Q: The target is a DUF2383 domain-containing protein from Cyclobacterium, or possibly one domain of it: MMNIEDNKLIQQIGEILEKNKDAEKGYNTAAENADDPELKELFLKRSNERKDFNIRLKREVDSNYGELSKEGTYKEALRRTWMDAKSFVAGKDDLFLLENVIRGETAALEEYEELMKAKHLPIMLSQIIQNHLIKIRTDIIQIKSMKQKLEK

The starting minibinder is: KKKKKDDDDDDDLDEELYELLIEIVAVFLKQLIIAIIEKAENGDDDDADEELEELIEYAYEDMEEFLKEIAEIMKKNQ

The two are predicted to dock like this:
């Protein structure tokens, strides 16, 4: 029955949408607390990119699944903010921010990898999800590189 | 100077970068192959051709951006 599989897929996508919203907010918080202006600018860019993830993903989901993407299909209770306010207490240095970003993005990457295991993903949706996954991997490596330079 | 504490920061990062490059290329080859197969199966349908061109364009745009970002990471790691 296509509706049961579609409901499970839409639930997984809803969790991804929440993770991207958490990342958008987390990058904004990291930018507010960053000391290095270059890092602050990077974090703001990443925040906008995660917002754009959801815009593109939601549009494609709506195109493929219509009403199922709106109500009764998301689970809200399991969301965890990877960048909550305690992680960005004033006075923490940029190294601490980079470590938290890596942790949060790694959790988001794991959700994307789980979604890619779904059977029957429409082709364009699959490409969007796969390209988001690669972007997150690229961003993690960039952040690790910046962390390494600060540790020297 | 070579405080290479053999921990996982330096060696793992280089390996992760190499694996990411391989993944980027593999993913775009897969996406191109899928688009080629779809075109071969629906090649005389104008609406299907337009959809497949969109798939191909999307794959190329992202590959260029990913490779550019990787090149910047490699430059900054020198």
């Amino acid at each position: 029955m296509m509706n049961i599989e579609d409901n499970k897929l839409i639930q997984q996508i809803g969790e991804i949408l929440e993770k991207n919203k958490d990342a958008e907010k987390g990058y904004n918080t990291a930018a507010e607390n960053a000391d290095d202006p270059e890092l602050k600018e990077l974090f703001l860019k990443r925040s906008n990119e995660r917002k754009d993830f959801n815009i593109r993903l939601k549009r494609e989901v709506d195109s493929n699944y219509g009403e199922l993407s709106k109500e009764g299909t998301y689970k809200e209770a399991l969301r965890r903010t990877w960048m909550d306010a305690k992680s960005f207490v004033a006075g923490k240095d940029d190294l601490f921010l980079l470590e938290n970003v890596i942790r949060g993005e790694t959790a988001a990457l794991e959700e994307y990898e789980e979604l890619m295991k779904a059977k029957h993903l429409p082709i364009m949706l699959s490409q969007i999800i796969q390209n988001h996954l690669i972007k997150i991997r690229t961003d993690i490596i960039q952040i690790k590189s910046m962390k390494q330079k600060l540790e020297k | 100077k070579k405080k290479k504490k053999d921990d996982d920061d330096d060696d793992d990062l280089d390996e992760e970068l190499y694996e990411l490059l391989i993944e980027i290329v593999a993913v775009f080859l897969k996406q191109l192959i899928i688009a080629i197969i779809e075109k071969a199966e629906n090649g005389d349908d104008d609406d299907a051709d337009e959809e497949l061109e969109e798939l191909i364009e999307y794959a190329y745009e992202d590959m260029e951006e990913f490779l550019k970002e990787i090149a910047e990471i490699m430059k900054k790691n020198q």

A: All structures and binding changes discussed here are computed predictions, not experimental observations.

Q: What does Leu20Phe/Glu23Asn do to the starting binder?

A: It is predicted to impair binding severely. In the first helix, Leu20 lies against the target's Arg137, Thr138 and Ile141, and Glu23 forms a salt bridge with Arg137. The variant has no reliable bound structure, so its contacts are unknown. Phenylalanine may crowd the site, and neutral asparagine cannot form a salt bridge, but their effects cannot be separated. The starting design remains the current lead.

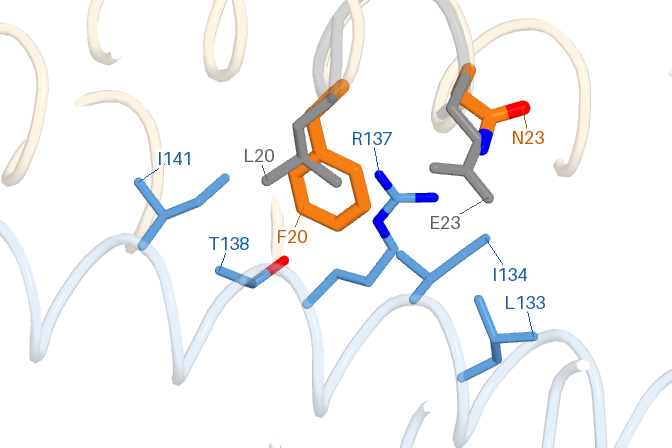
Leu20Phe/Glu23Asn near the target's Arg137, Thr138 and Ile141, with old side chains gray, new ones orange and target residues blue. In every panel, a dashed line is a polar contact in that particular model; the text follows the consensus of the predictions, so the two can differ.

Q: What about Glu54Arg/Glu69Asp, in the second helix?

A: This variant ranks higher and becomes the current lead. Residue 54 only grazes the target's Met124, before and after. Glu69 forms a salt bridge with the target's Lys135 and touches Thr138, but sits near the acidic Glu49 and Asp139. The shorter Asp69 keeps the bridge and the Thr138 contact, and is no longer close to Glu49. Reduced repulsion may help, although the binder's Glu65 now approaches Glu49 and neither substitution appears alone.

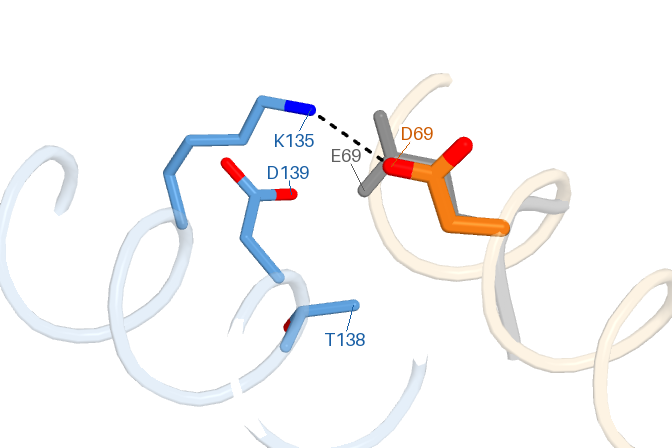
Glu69Asp beside the target's Lys135, Thr138 and Asp139.

Q: How does Glu38Leu/Tyr58Ile compare?

A: Predicted binding is about the same, so the current lead stays. In the binder's first helix, Leu38 rests on the target's Ile123, which glutamate only brushed. In the second, Ile58 contacts the target's Met124, whereas tyrosine lay against Arg56. Both new contacts are nonpolar, yet together they bring no net benefit.

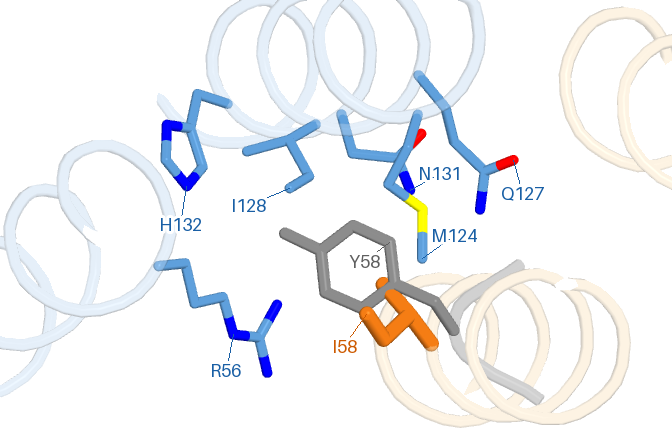
Tyr58Ile with the target's Arg56, Met124 and Gln127.

Q: And Tyr58Glu?

A: It ranks lower and is set aside. Glu58 stays against the target's Arg56 and adds a salt bridge to it. Elsewhere, the binder's Gln31 loses its hydrogen bond to the target's Asn131, while the binder's Lys30 gains one to Gln130. In this setting, the charge pair may not make up for the lost ring and the rearrangement.

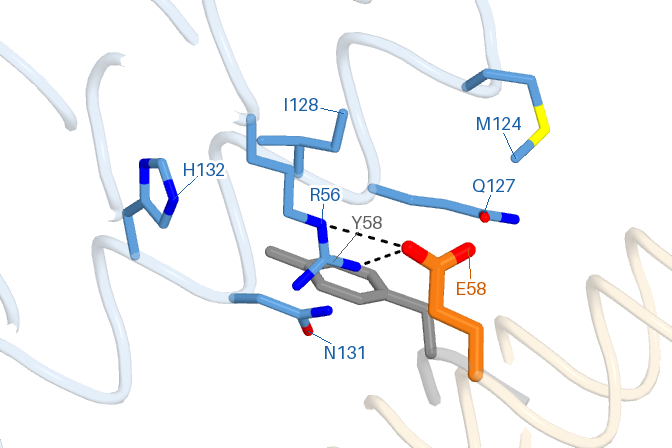
Tyr58Glu among the target's Arg56, Met124, Gln127 and Asn131.

Q: What happens with Gln31Tyr/Leu55Ile?

A: The pair is predicted to improve binding and is carried forward. Gln31, in the first helix, touches the target's Gln127 and hydrogen-bonds to Asn131. Tyr31 gives up that bond but spreads across Ile123, Gln127 and Gln130, hydrogen-bonding to Ser126 and to the backbone of Ser126 and Gln127. A broad ring with a hydroxyl suits such a partly polar surface.

On the second helix, Ile55 keeps leucine's contacts with the target's Ile123 and Met124 and the backbone hydrogen bond with Gln127, though it no longer nestles against that residue. Tyrosine looks the likelier contributor, but no variant isolates it.

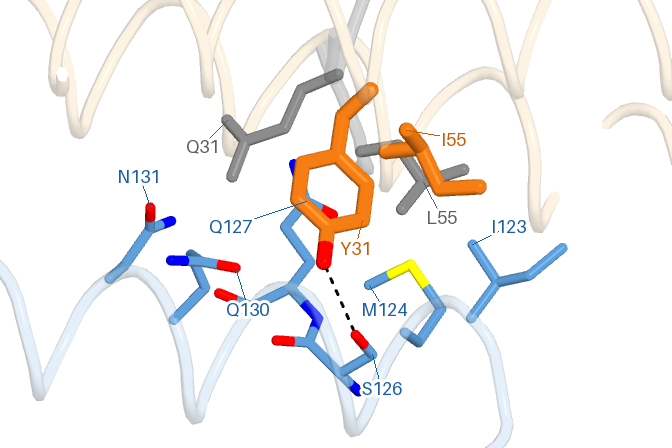
Gln31Tyr/Leu55Ile near the target's Ile123, Met124, Ser126, Gln127 and Gln130.

Q: Where does Arg54Asp/Lys76Thr land?

A: It ranks level with the current lead and is not kept. Arg54 by now touches the target's Met124 and forms a salt bridge with Glu60, while Asp54 makes no lasting contact. Near the binder's C-terminus, Lys76 has a salt bridge to the target's Glu38 and a backbone hydrogen bond with Lys149; Thr76 leans on Ser145 instead. These salt bridges appear dispensable, perhaps because water competes for the charges.

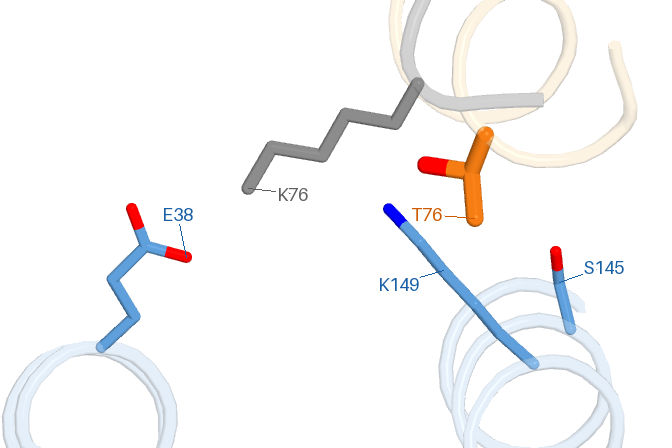
Lys76Thr with the target's Glu38, Ser145 and Lys149.

Q: What does Tyr58Glu do now that the binder has Tyr31 and Ile55?

A: Here it is predicted to improve binding, giving a new current lead. Tyr58 lies against the target's Arg56, Met124, Gln127 and Ile128; Glu58 keeps the Gln127 contact and forms a salt bridge with Arg56. Other charges change partners too: the binder's Glu65 takes over the target's Lys135 from Asp69, and the binder's Arg54 and Asp62 lose their bridges to Glu60 and Arg56, respectively.

The same substitution ranked lower earlier, so its effect depends on the surrounding sequence. Possibly Tyr31 steadies this region, leaving no Gln31 hydrogen bond to lose.

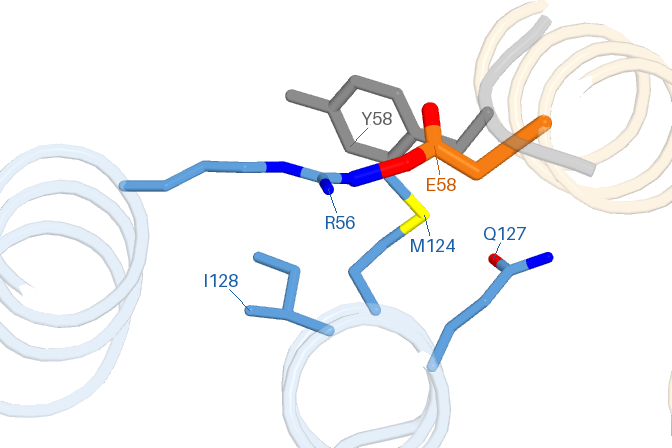
Tyr58Glu beside the target's Arg56, Met124, Gln127 and Ile128.

Q: How does Asp10Asn/Glu64Pro fare?

A: It ranks far lower and is dropped. Neither original residue has a persistent target contact. Asn10 just brushes the target's Gln148, Pro64 makes no lasting contact, and the binder's Glu65 loses its bridge to Lys135. The contacts explain little, but proline lacks the backbone hydrogen donor a helix needs and may distort the second helix.

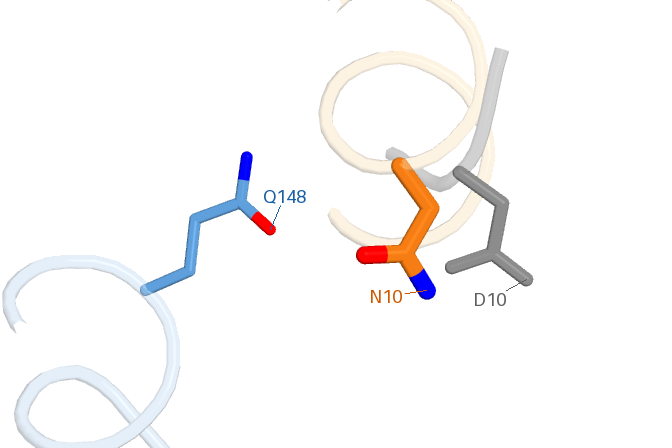
Asp10Asn near the target's Gln148.

Q: And Glu16Gln/Lys76Pro?

A: Predicted binding is greatly impaired, and the current lead stays. In the first helix, Gln16 keeps glutamate's contact with the target's Ile141 but loses the salt bridge to Lys144. Pro76 loses lysine's links to the target's Glu38 and Lys149. Since threonine was tolerated at 76, the lost Lys144 bridge or a proline-distorted helix end is a likelier cause than the missing lysine.

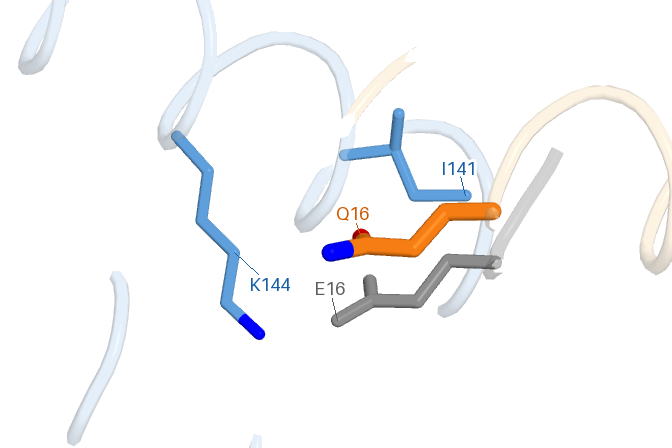
Glu16Gln with the target's Ile141 and Lys144.

Q: What comes of Glu72Asp/Lys76Ser?

A: The ranking hardly moves, so neither is kept. Residue 72, late in the second helix, has no stable target contact in either form. Ser76 gives up the salt bridge to the target's Glu38 but retains the backbone hydrogen bond with Lys149, which needs no long side chain.

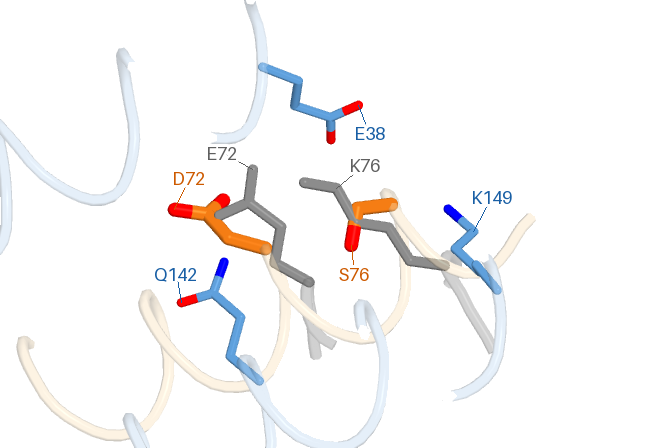
Glu72Asp/Lys76Ser near the target's Glu38, Gln142 and Lys149.

Q: What about Asp9Gln/Asp10Asn, at the start of the first helix?

A: Predicted binding is essentially unchanged, as is the current lead. Gln9 touches the target's Gln148 just as aspartate does, and Asn10, previously out of contact, skims it. These negative charges seem unnecessary. Tolerance of Asn10 here also points to Pro64 as the likely problem in the earlier pair.

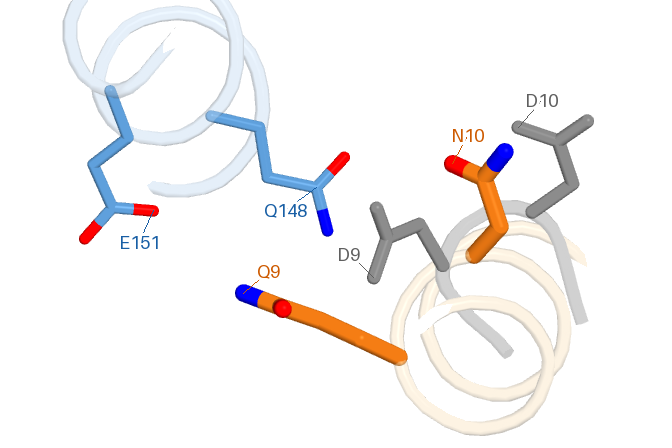
Asp9Gln/Asp10Asn beside the target's Gln148 and Glu151.

Q: What is the effect of Glu38Trp in the binder?

A: It is predicted to impair binding sharply and is discarded. Glu38 rests against the target's Ile123, whereas Trp38 finds no lasting partner and the binder shifts position. Its Tyr31 loses the Ile123 contact and the hydrogen bond to the Ser126 backbone. Leucine was tolerated at 38 in an earlier pair, so the bulky ring is a more plausible cause than the lost charge.

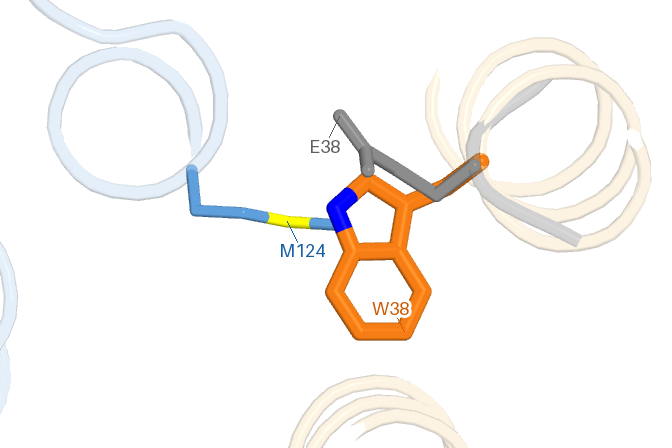
Glu38Trp near the target's Met124, with the old binder overlaid on the new pose.

Q: And Lys76Ser alone?

A: It ranks alongside the current lead without replacing it. The backbone hydrogen bond with the target's Lys149 persists, and the salt bridge to the target's Glu38 disappears. With no accompanying substitution, this is the clearest sign that the bridge adds little.

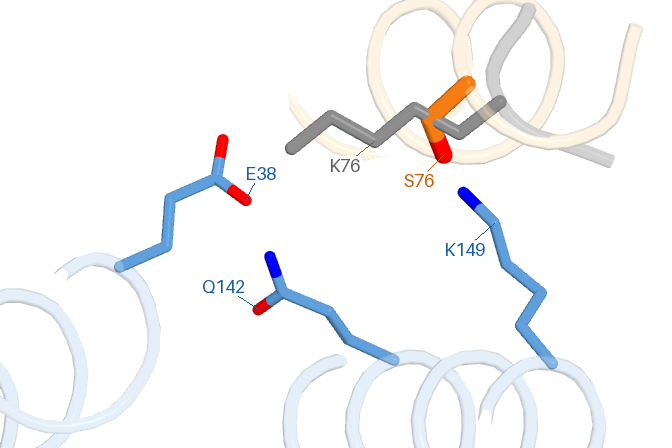
Lys76Ser with the target's Glu38, Gln142 and Lys149.

Q: How does Leu17Ile/Glu23Asp do?

A: There is no appreciable change in predicted binding, and it is not adopted. In the first helix, Ile17 meets the target's Ile141 as leucine does. Glu23 in the current lead hydrogen-bonds to the target's Gln130, touches Ile134 and pairs with Arg137. The shorter Asp23 contacts only Arg137 but keeps the salt bridge, suggesting that charge matters more here than reach.

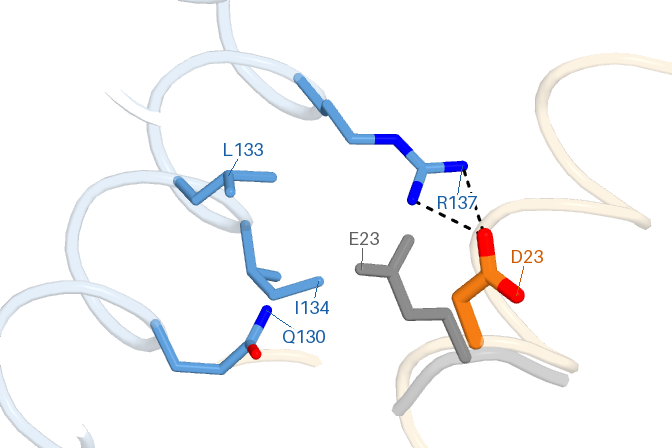
Glu23Asp among the target's Gln130, Ile134 and Arg137.

Q: What about Glu23Lys/Glu38Val in the binder?

A: This variant ranks much lower and is left behind. Lys23 touches the target's Ile134 and Arg137, but loses the Gln130 hydrogen bond and replaces the salt bridge with neighboring positive charges. Val38 loses contact with the target's Ile123, as does the binder's Tyr31. Charge repulsion fits the other results at 23, though valine, which suits helices poorly, may share the responsibility.

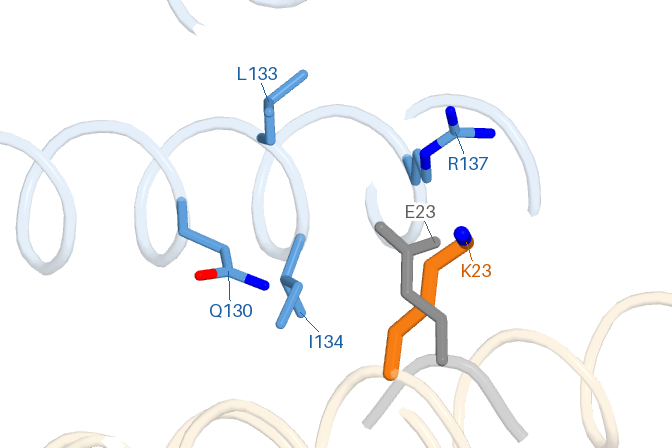
Glu23Lys beside the target's Gln130, Ile134 and Arg137.

Q: And Val27Thr?

A: Its rank is about the same, so the current lead stands. Midway along the first helix, Thr27 lies against the target's Gln130 and Ile134, just as valine does. The two have similar branched shapes, and this partly polar site seems to accept a hydroxyl.

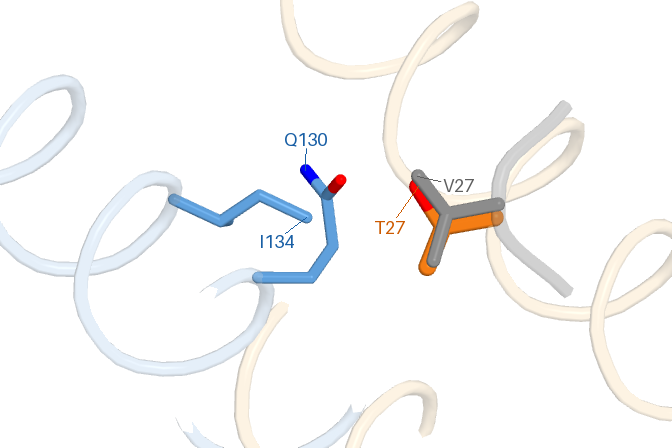
Val27Thr with the target's Gln130 and Ile134.

Q: Which design ranks highest overall?

A: The one carrying Gln31Tyr/Glu54Arg/Leu55Ile/Tyr58Glu/Glu69Asp. It ranks far above the start, and its interface is predicted with confidence. Its sequence is: KKKKKDDDDDDDLDEELYELLIEIVAVFLKYLIIAIIEKAENGDDDDADEELERIIEEAYEDMEEFLKDIAEIMKKNQ

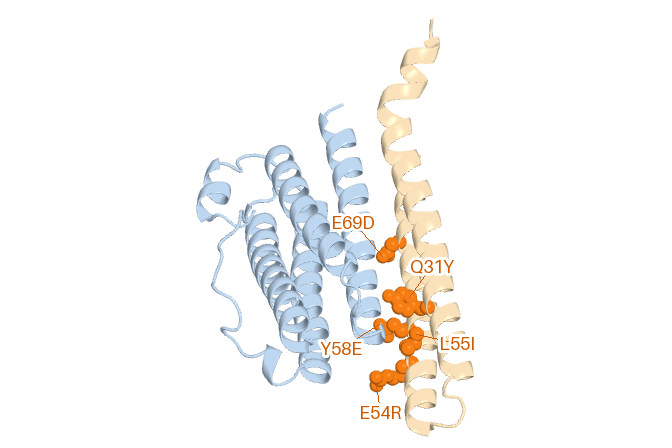
The final complex, with the target pale blue, the binder pale orange and side chains that differ from the start as orange spheres.

Q: What does this target want from a binder?

A: The predictions favor two helices laying nonpolar side chains along the target's helical surface. The binder's Leu13, Leu17, Leu20, Ile24, Val27, Phe66 and Ile73 cover the stretch from Gln130 to Ser145, including Ile134 and Ile141, although most were never varied alone. Near the target's Ile123 and Met124, the favored arrangement has Ile34, Ile55 and a Tyr31 that combines broad contact with hydrogen bonds around Ser126.

Acidic side chains are favored opposite the target's positive charges: glutamate or aspartate at 23 for Arg137, Glu16 for Lys144, Glu65 for Lys135, and Glu58 for Arg56, the last only with Tyr31 and Ile55 present. Binder positions 9, 10, 72 and 76 accept the polar replacements tried, and 27 accepts threonine.

The predictions argue against tryptophan at binder position 38. With less certainty, because these came in pairs, they also disfavor proline in the second helix, a neutral or positive residue at 23, phenylalanine at 20, glutamine at 16 and valine at 38.